Researcher: The target is a HicB-like antitoxin domain-containing protein from Pseudomonadota: MANYIALIHKDADSDYGVSFPDFPGCVSAGPTLDEARAGAEEALALHMEGMLEDGEPIPEPTLLEDVMAVADNRDGVAVLVKAPALDQRSIRVNVTFPEDVLKQIDQFAQQSGYTRSGFLAVAAKHEIEREEKRKARG

The starting nanobody, numbered sequentially along its chain, is: EVQLVESGGGVVQPGGSLRLSCVASRIGYILNTVAWYRQTPGNQRDWLATIARNGFADYADSVKGRFTVSRDNAKNTVYLQMNSLRPEDTALYYCRDLGYHYWGQGTLVTVSS

Folding the sequences together gives this model.
Amino acid sequence: MANYIALIHKDADSDYGVSFPDFPGCVSAGPTLDEARAGAEEALALHMEGMLEDGEPIPEPTLLEDVMAVADNRDGVAVLVKAPALDQRSIRVNVTFPEDVLKQIDQFAQQSGYTRSGFLAVAAKHEIEREEKRKARG
Amino acid sequence: EVQLVESGGGVVQPGGSLRLSCVASRIGYILNTVAWYRQTPGNQRDWLATIARNGFADYADSVKGRFTVSRDNAKNTVYLQMNSLRPEDTALYYCRDLGYHYWGQGTLVTVSS
């Protein structure tokens, strides 16, 4: 199964929070709904990677009906979040940045609910895709 | 190369309180989403609480109302406040940064009279 139910939470004076009923302890957050949802994809990927490293089985997705049958879950809005392919593994690397650039990266990632590495990965993929499309036209 | 360092464990009487701390060993590493776990001998690690960078937190049912996870981003530190401690809370406590799947050495909490 490629998709899991996530629950989006928002109080009047808070940012958006995201939790996963199938993955206790897997959470994300962000100042906007879009950022919280994007962070949720990253959070799920990292949580599943950790489970695999620890030798824990990945649970089957719980059906929407079963998630929503639990009263505490009805305080959230349910969305589908795509899980990554299990053969995509993160590789740790060391990189060097100018201090001012790294500070900007961390500030944006913090505000948007990304890890440093998650934001960098998404940004790099977007730039690569954009450049490949320009080459194909040019 | 980055390890998380747990501290604040110790021996406390039932009903007491402790505050655990979680910091990164590497200067410049910024904690992201941090989860607390505990483990007793012969058992799997139990998830307790998780806090996202913006302060959104979630808790296991077993500790709701007694434990509070918090963070101070200026100090790059995550805390676990444990109140109303019981003998069954005796365990080795770990923090884990979910962006980097590290397990530290843990900090021992013993609740006994």

Modeller: Every structure here, and every gain, loss or tie, is a computational estimate rather than a measurement.

Researcher: What does A52L+H101N do?

Modeller: This candidate is a far better predicted binder and becomes the parent sequence. In CDR2, A52 only grazes target V27 and A29, whereas leucine packs along the strand at V27, S28 and A29. In CDR3, H101 hydrogen-bonds to the backbone of target L46 and rests on G50. Asparagine keeps that packing and hydrogen-bonds to the G50 backbone, E53 and D54 on the target helix. The pose also shifts, bringing binder D58 onto target V27 and moving binder F56 off H9 and onto A29. Neither mutation can take sole credit.

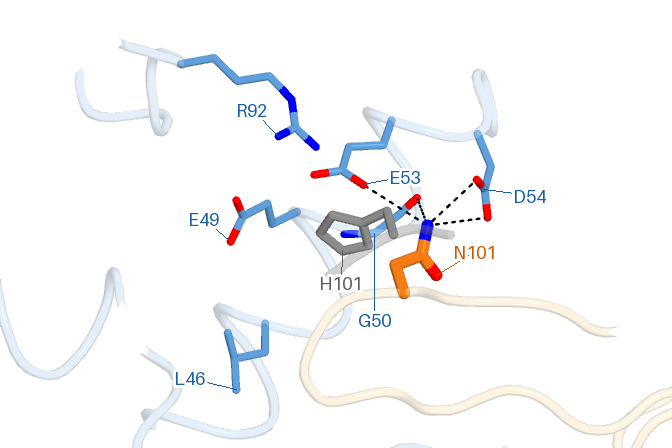
H101N near target L46, G50, E53 and D54, with the old side chain gray, the new one orange and target residues blue. These views use one predicted model apiece and draw its polar contacts as dashes; the description keeps to bonds found in a majority of the models.

Researcher: And G99L, in CDR3?

Modeller: No real change is predicted, so the parent sequence stays. Glycine skims target L46 and T115, and leucine merely brushes L46, adding bulk without firm packing.

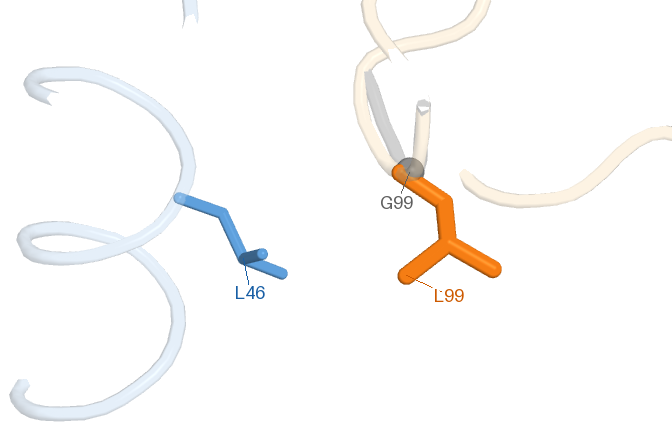
G99L beside target L46, with the old binder laid onto the new pose.

Researcher: What about N101D?

Modeller: It is expected to hurt badly. The candidate has no reliable pose, so I can only infer why. Aspartate lacks the amide that can donate hydrogen bonds, and brings a negative charge toward target E53 and D54.

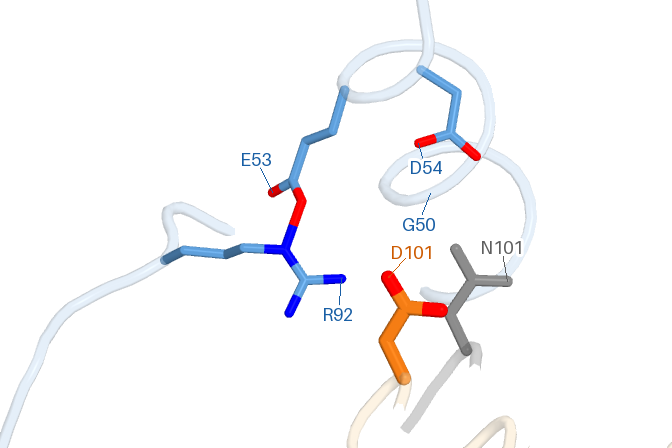
N101D with target G50, E53, D54 and R92.

Researcher: How does F56Y fare?

Modeller: It outperforms the parent sequence in silico and replaces it. This CDR2 phenylalanine packs on target G17 and A29, and tyrosine keeps both while also reaching V27. A flat ring probably suits these small strand residues. No hydrogen bond appears for the hydroxyl.

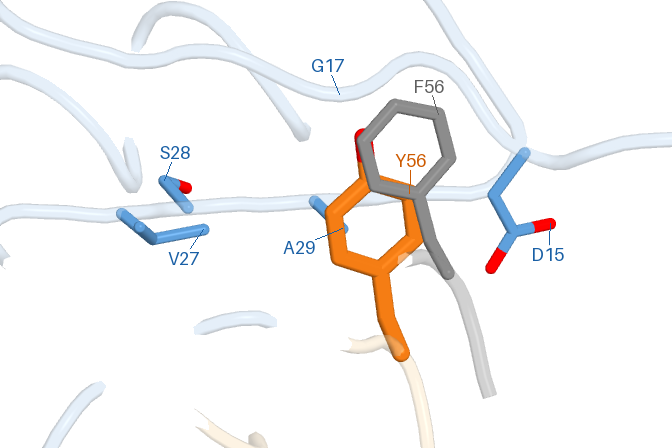
F56Y with target G17, V27 and A29.

Researcher: Suppose we make T50Y+L52R?

Modeller: That gives a far poorer predicted binder, with no dependable pose. In CDR2, T50 hydrogen-bonds to the backbone of target G25 and packs on V27. Tyrosine may crowd that spot, while arginine puts a charge where L52 makes nonpolar contact. Either could be responsible.

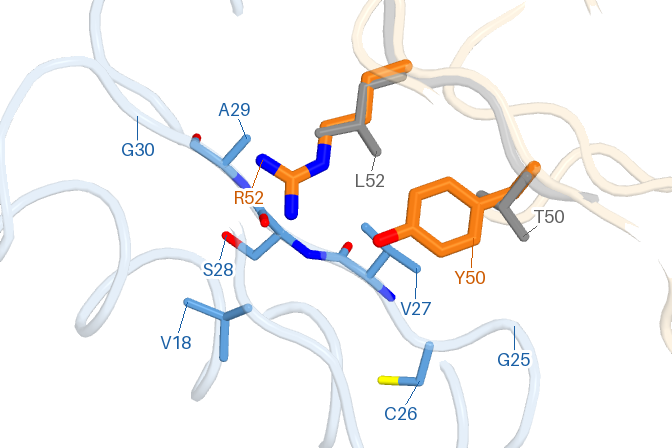
T50Y+L52R near target G25, V27, S28 and A29, with the variant laid onto the earlier pose.

Researcher: What happens with I30H, in CDR1?

Modeller: The candidate performs about the same in silico and is not kept. Neither side chain makes lasting contact with the target.

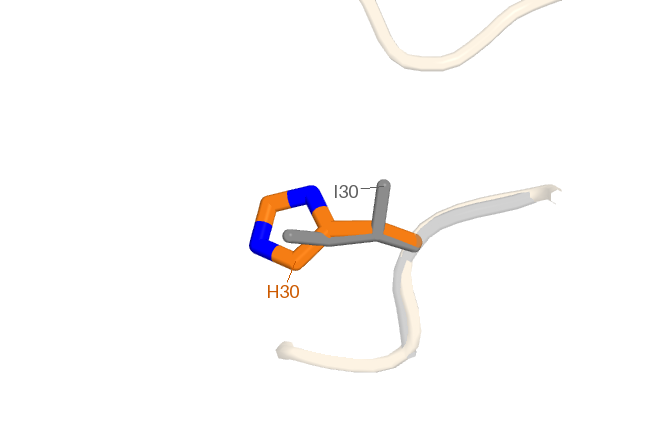
I30H, with the old binder laid onto the new pose and no target residue close enough to draw.

Researcher: And Y56I?

Modeller: Expect a much weaker binder. The model no longer settles on a pose. Isoleucine is hydrophobic, but its branched shape probably cannot reproduce the ring's coverage of target G17, V27 and A29.

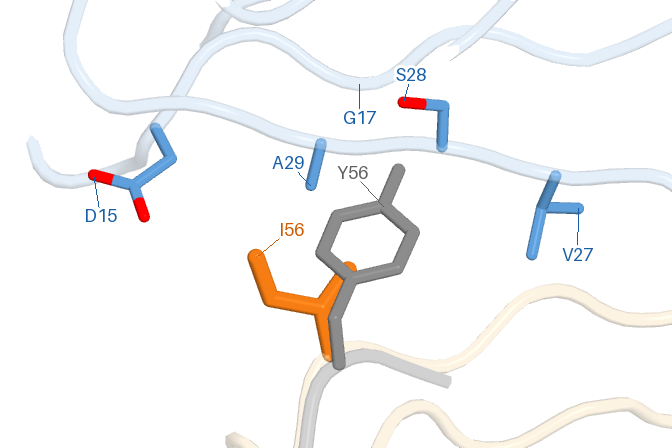
Y56I with target G17, V27 and A29.

Researcher: What if N101H restores the original histidine?

Modeller: It underperforms severely in silico, leaving no trustworthy pose. Histidine has a pose in the starting design, but in this background its ring may not fit where asparagine bonds to target G50, E53 and D54. That suggests N101 contributes to the earlier joint gain.

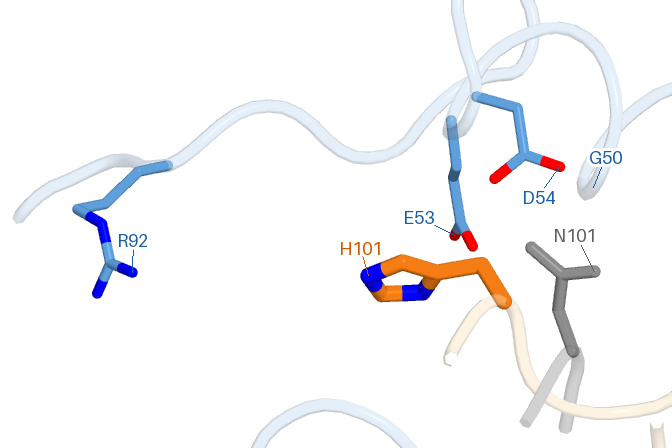
N101H with target G50, E53, D54 and R92.

Researcher: How about N54H, in CDR2?

Modeller: The predicted effect is neutral, and the parent sequence stands. Asparagine only grazes target D15 and histidine finds no steady partner, so little is lost.

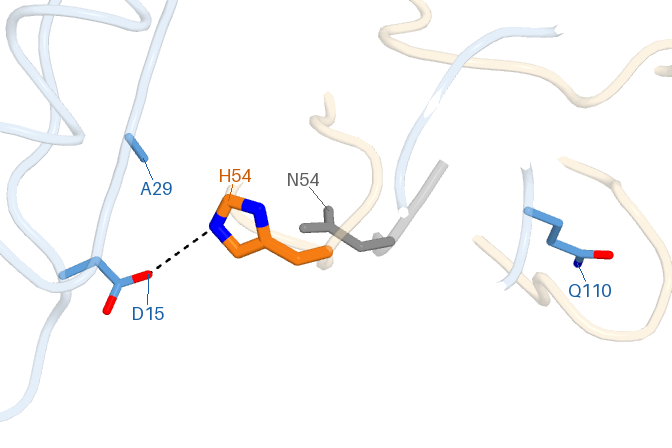
N54H near target D15, A29 and Q110.

Researcher: What does R96Y do?

Modeller: This mutation is expected to hurt greatly, and the pose becomes uncertain. R96 in CDR3 forms a salt bridge with target D54. Tyrosine cannot supply that charge, and its rigid ring may also fit poorly against the helix.

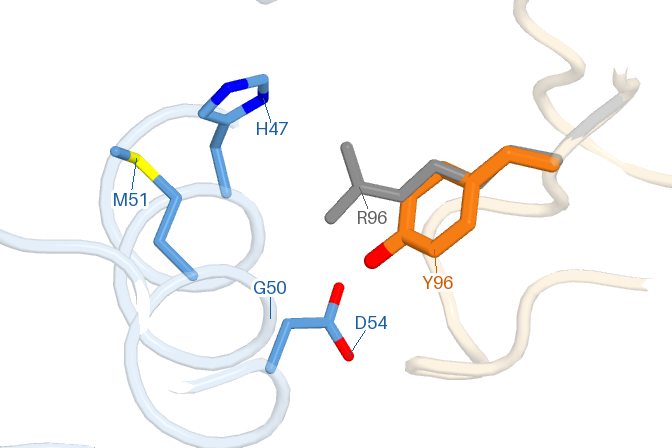
R96Y near target H47, G50, M51 and D54, with the variant laid onto the earlier pose.

Researcher: And Y56M?

Modeller: Methionine makes a far poorer predicted binder, without a convincing pose. Like isoleucine, it is nonpolar but has no ring, which suggests that the target surface at G17, V27 and A29 favors an aromatic face.

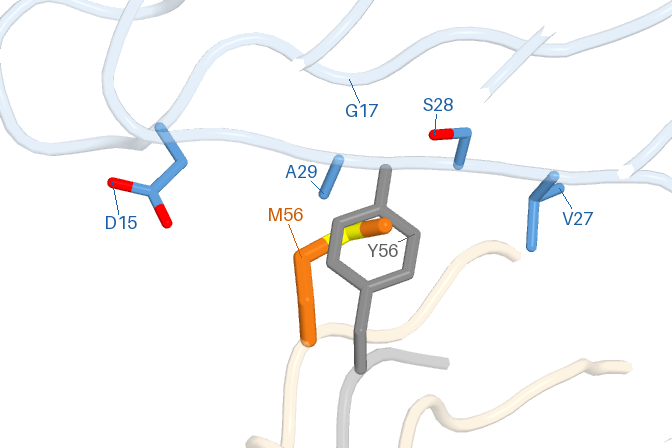
Y56M with target G17, V27 and A29.

Researcher: What comes of I30L+G99D?

Modeller: Together they are expected to make little difference, and neither is carried forward. Binder position 30 still has no stable contact. G99 skims target L46 and R92, and aspartate just brushes L46, forming no salt bridge.

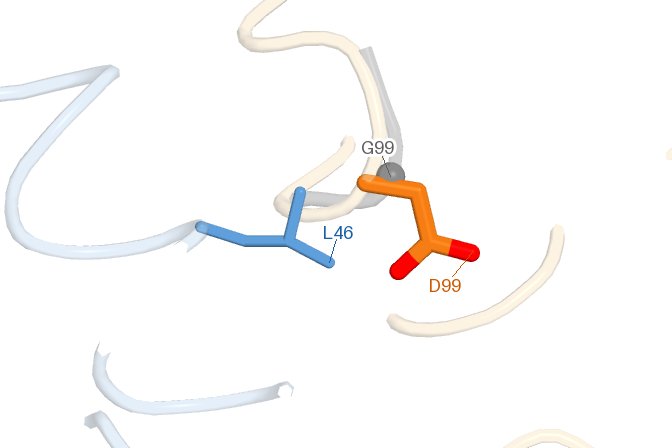
G99D beside target L46, with the old binder laid onto the new pose.

Researcher: And Y29W+T50F?

Modeller: The pair underperforms heavily in silico, with no credible pose. Y29 in CDR1 has no steady target contact, whereas phenylalanine removes the T50 hydroxyl and adds bulk beside target G25 and V27. I suspect position 50, as with T50Y, but neither candidate isolates it.

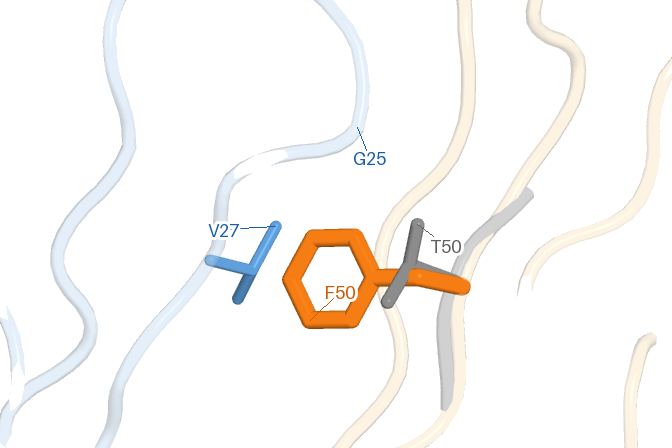
T50F near target G25 and V27, with the variant laid onto the earlier pose.

Researcher: What about Y100D, in CDR3?

Modeller: It is expected to be a stronger binder and becomes the parent sequence. Y100 hydrogen-bonds to target R92 through its backbone, and both packs on and hydrogen-bonds to R116. Aspartate gives these up and only grazes target E53. The contacts do not explain the gain.

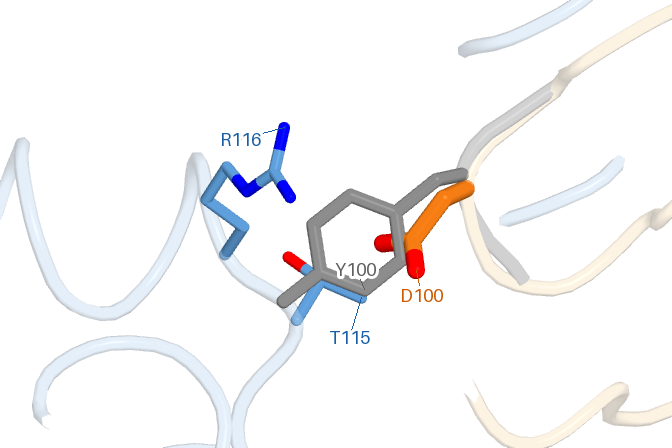
Y100D with target T115 and R116, with the old binder laid onto the new pose.

Researcher: How does D58W do?

Modeller: It is a poorer predicted binder, so the aspartate stays. D58 in CDR2 packs on target V27, while tryptophan spreads over H9, G17, S19 and V27. The broader contact does not pay off, and the contacts alone do not show why.

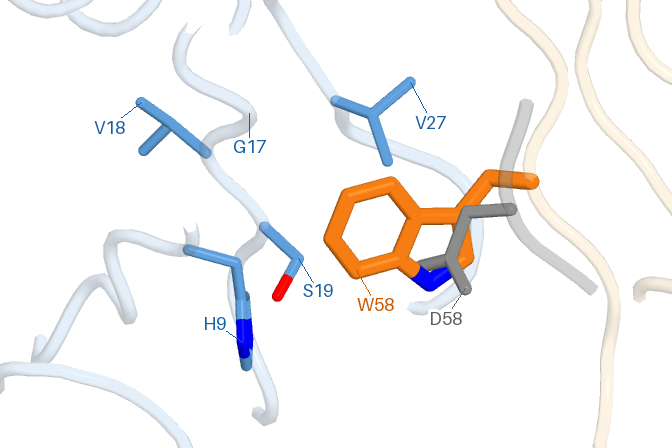
D58W with target H9, G17, S19 and V27.

Researcher: And L98R, in CDR3?

Modeller: It comes out roughly level in silico and is not adopted. Leucine lightly touches target G25, L46 and H47. Arginine hydrogen-bonds to the backbone of target V27 and packs on A43 and L46, but binder R96 loses its salt bridge to target D54. The gains and loss may cancel.

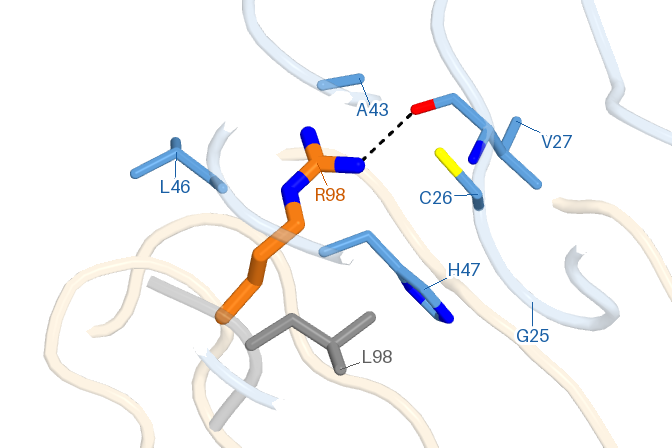
L98R with target G25, V27, A43, L46 and H47.

Researcher: Which design is best overall?

Modeller: The one carrying A52L+F56Y+Y100D+H101N. It is a far better predicted binder than the start, though its modelled interface is only moderately certain. Its sequence is: EVQLVESGGGVVQPGGSLRLSCVASRIGYILNTVAWYRQTPGNQRDWLATILRNGYADYADSVKGRFTVSRDNAKNTVYLQMNSLRPEDTALYYCRDLGDNYWGQGTLVTVSS

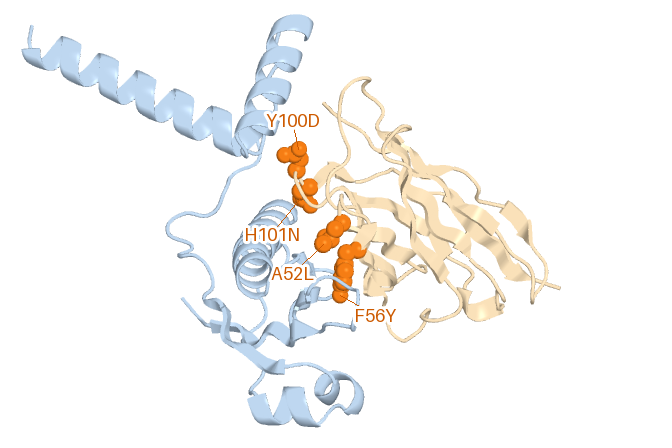
The final complex, with the target pale blue, the binder pale orange and side chains that differ from the start as orange spheres.

Researcher: What does this target want from a binder?

Modeller: The predictions favor covering two patches. On the target's strands, they favor an aromatic ring at binder position 56, preferably tyrosine, over G17 and A29. Binder L52 supplies nonpolar packing along V27 to A29, with D58 also against V27. At the adjoining target loop, small polar T50 bonds to the G25 backbone and framework W47 packs on P24 and G25.

On the target's helix, they favor hydrogen-bond donors and positive charge: binder N101 for G50, E53 and D54, with R96 and framework W103 also engaging D54. Aspartate is preferred to tyrosine at binder position 100, for unclear reasons, while the mutations tried at 30, 54, 98 and 99 change little.

The predictions argue against aspartate or histidine at 101, isoleucine or methionine at 56, tyrosine at 96 and tryptophan at 58. Rings at 50 and arginine at 52 are suspect, though seen only in paired mutations. Like charges remain close, binder R26 to target R116 and binder D61 to target D72, but whether relieving them helps is untested.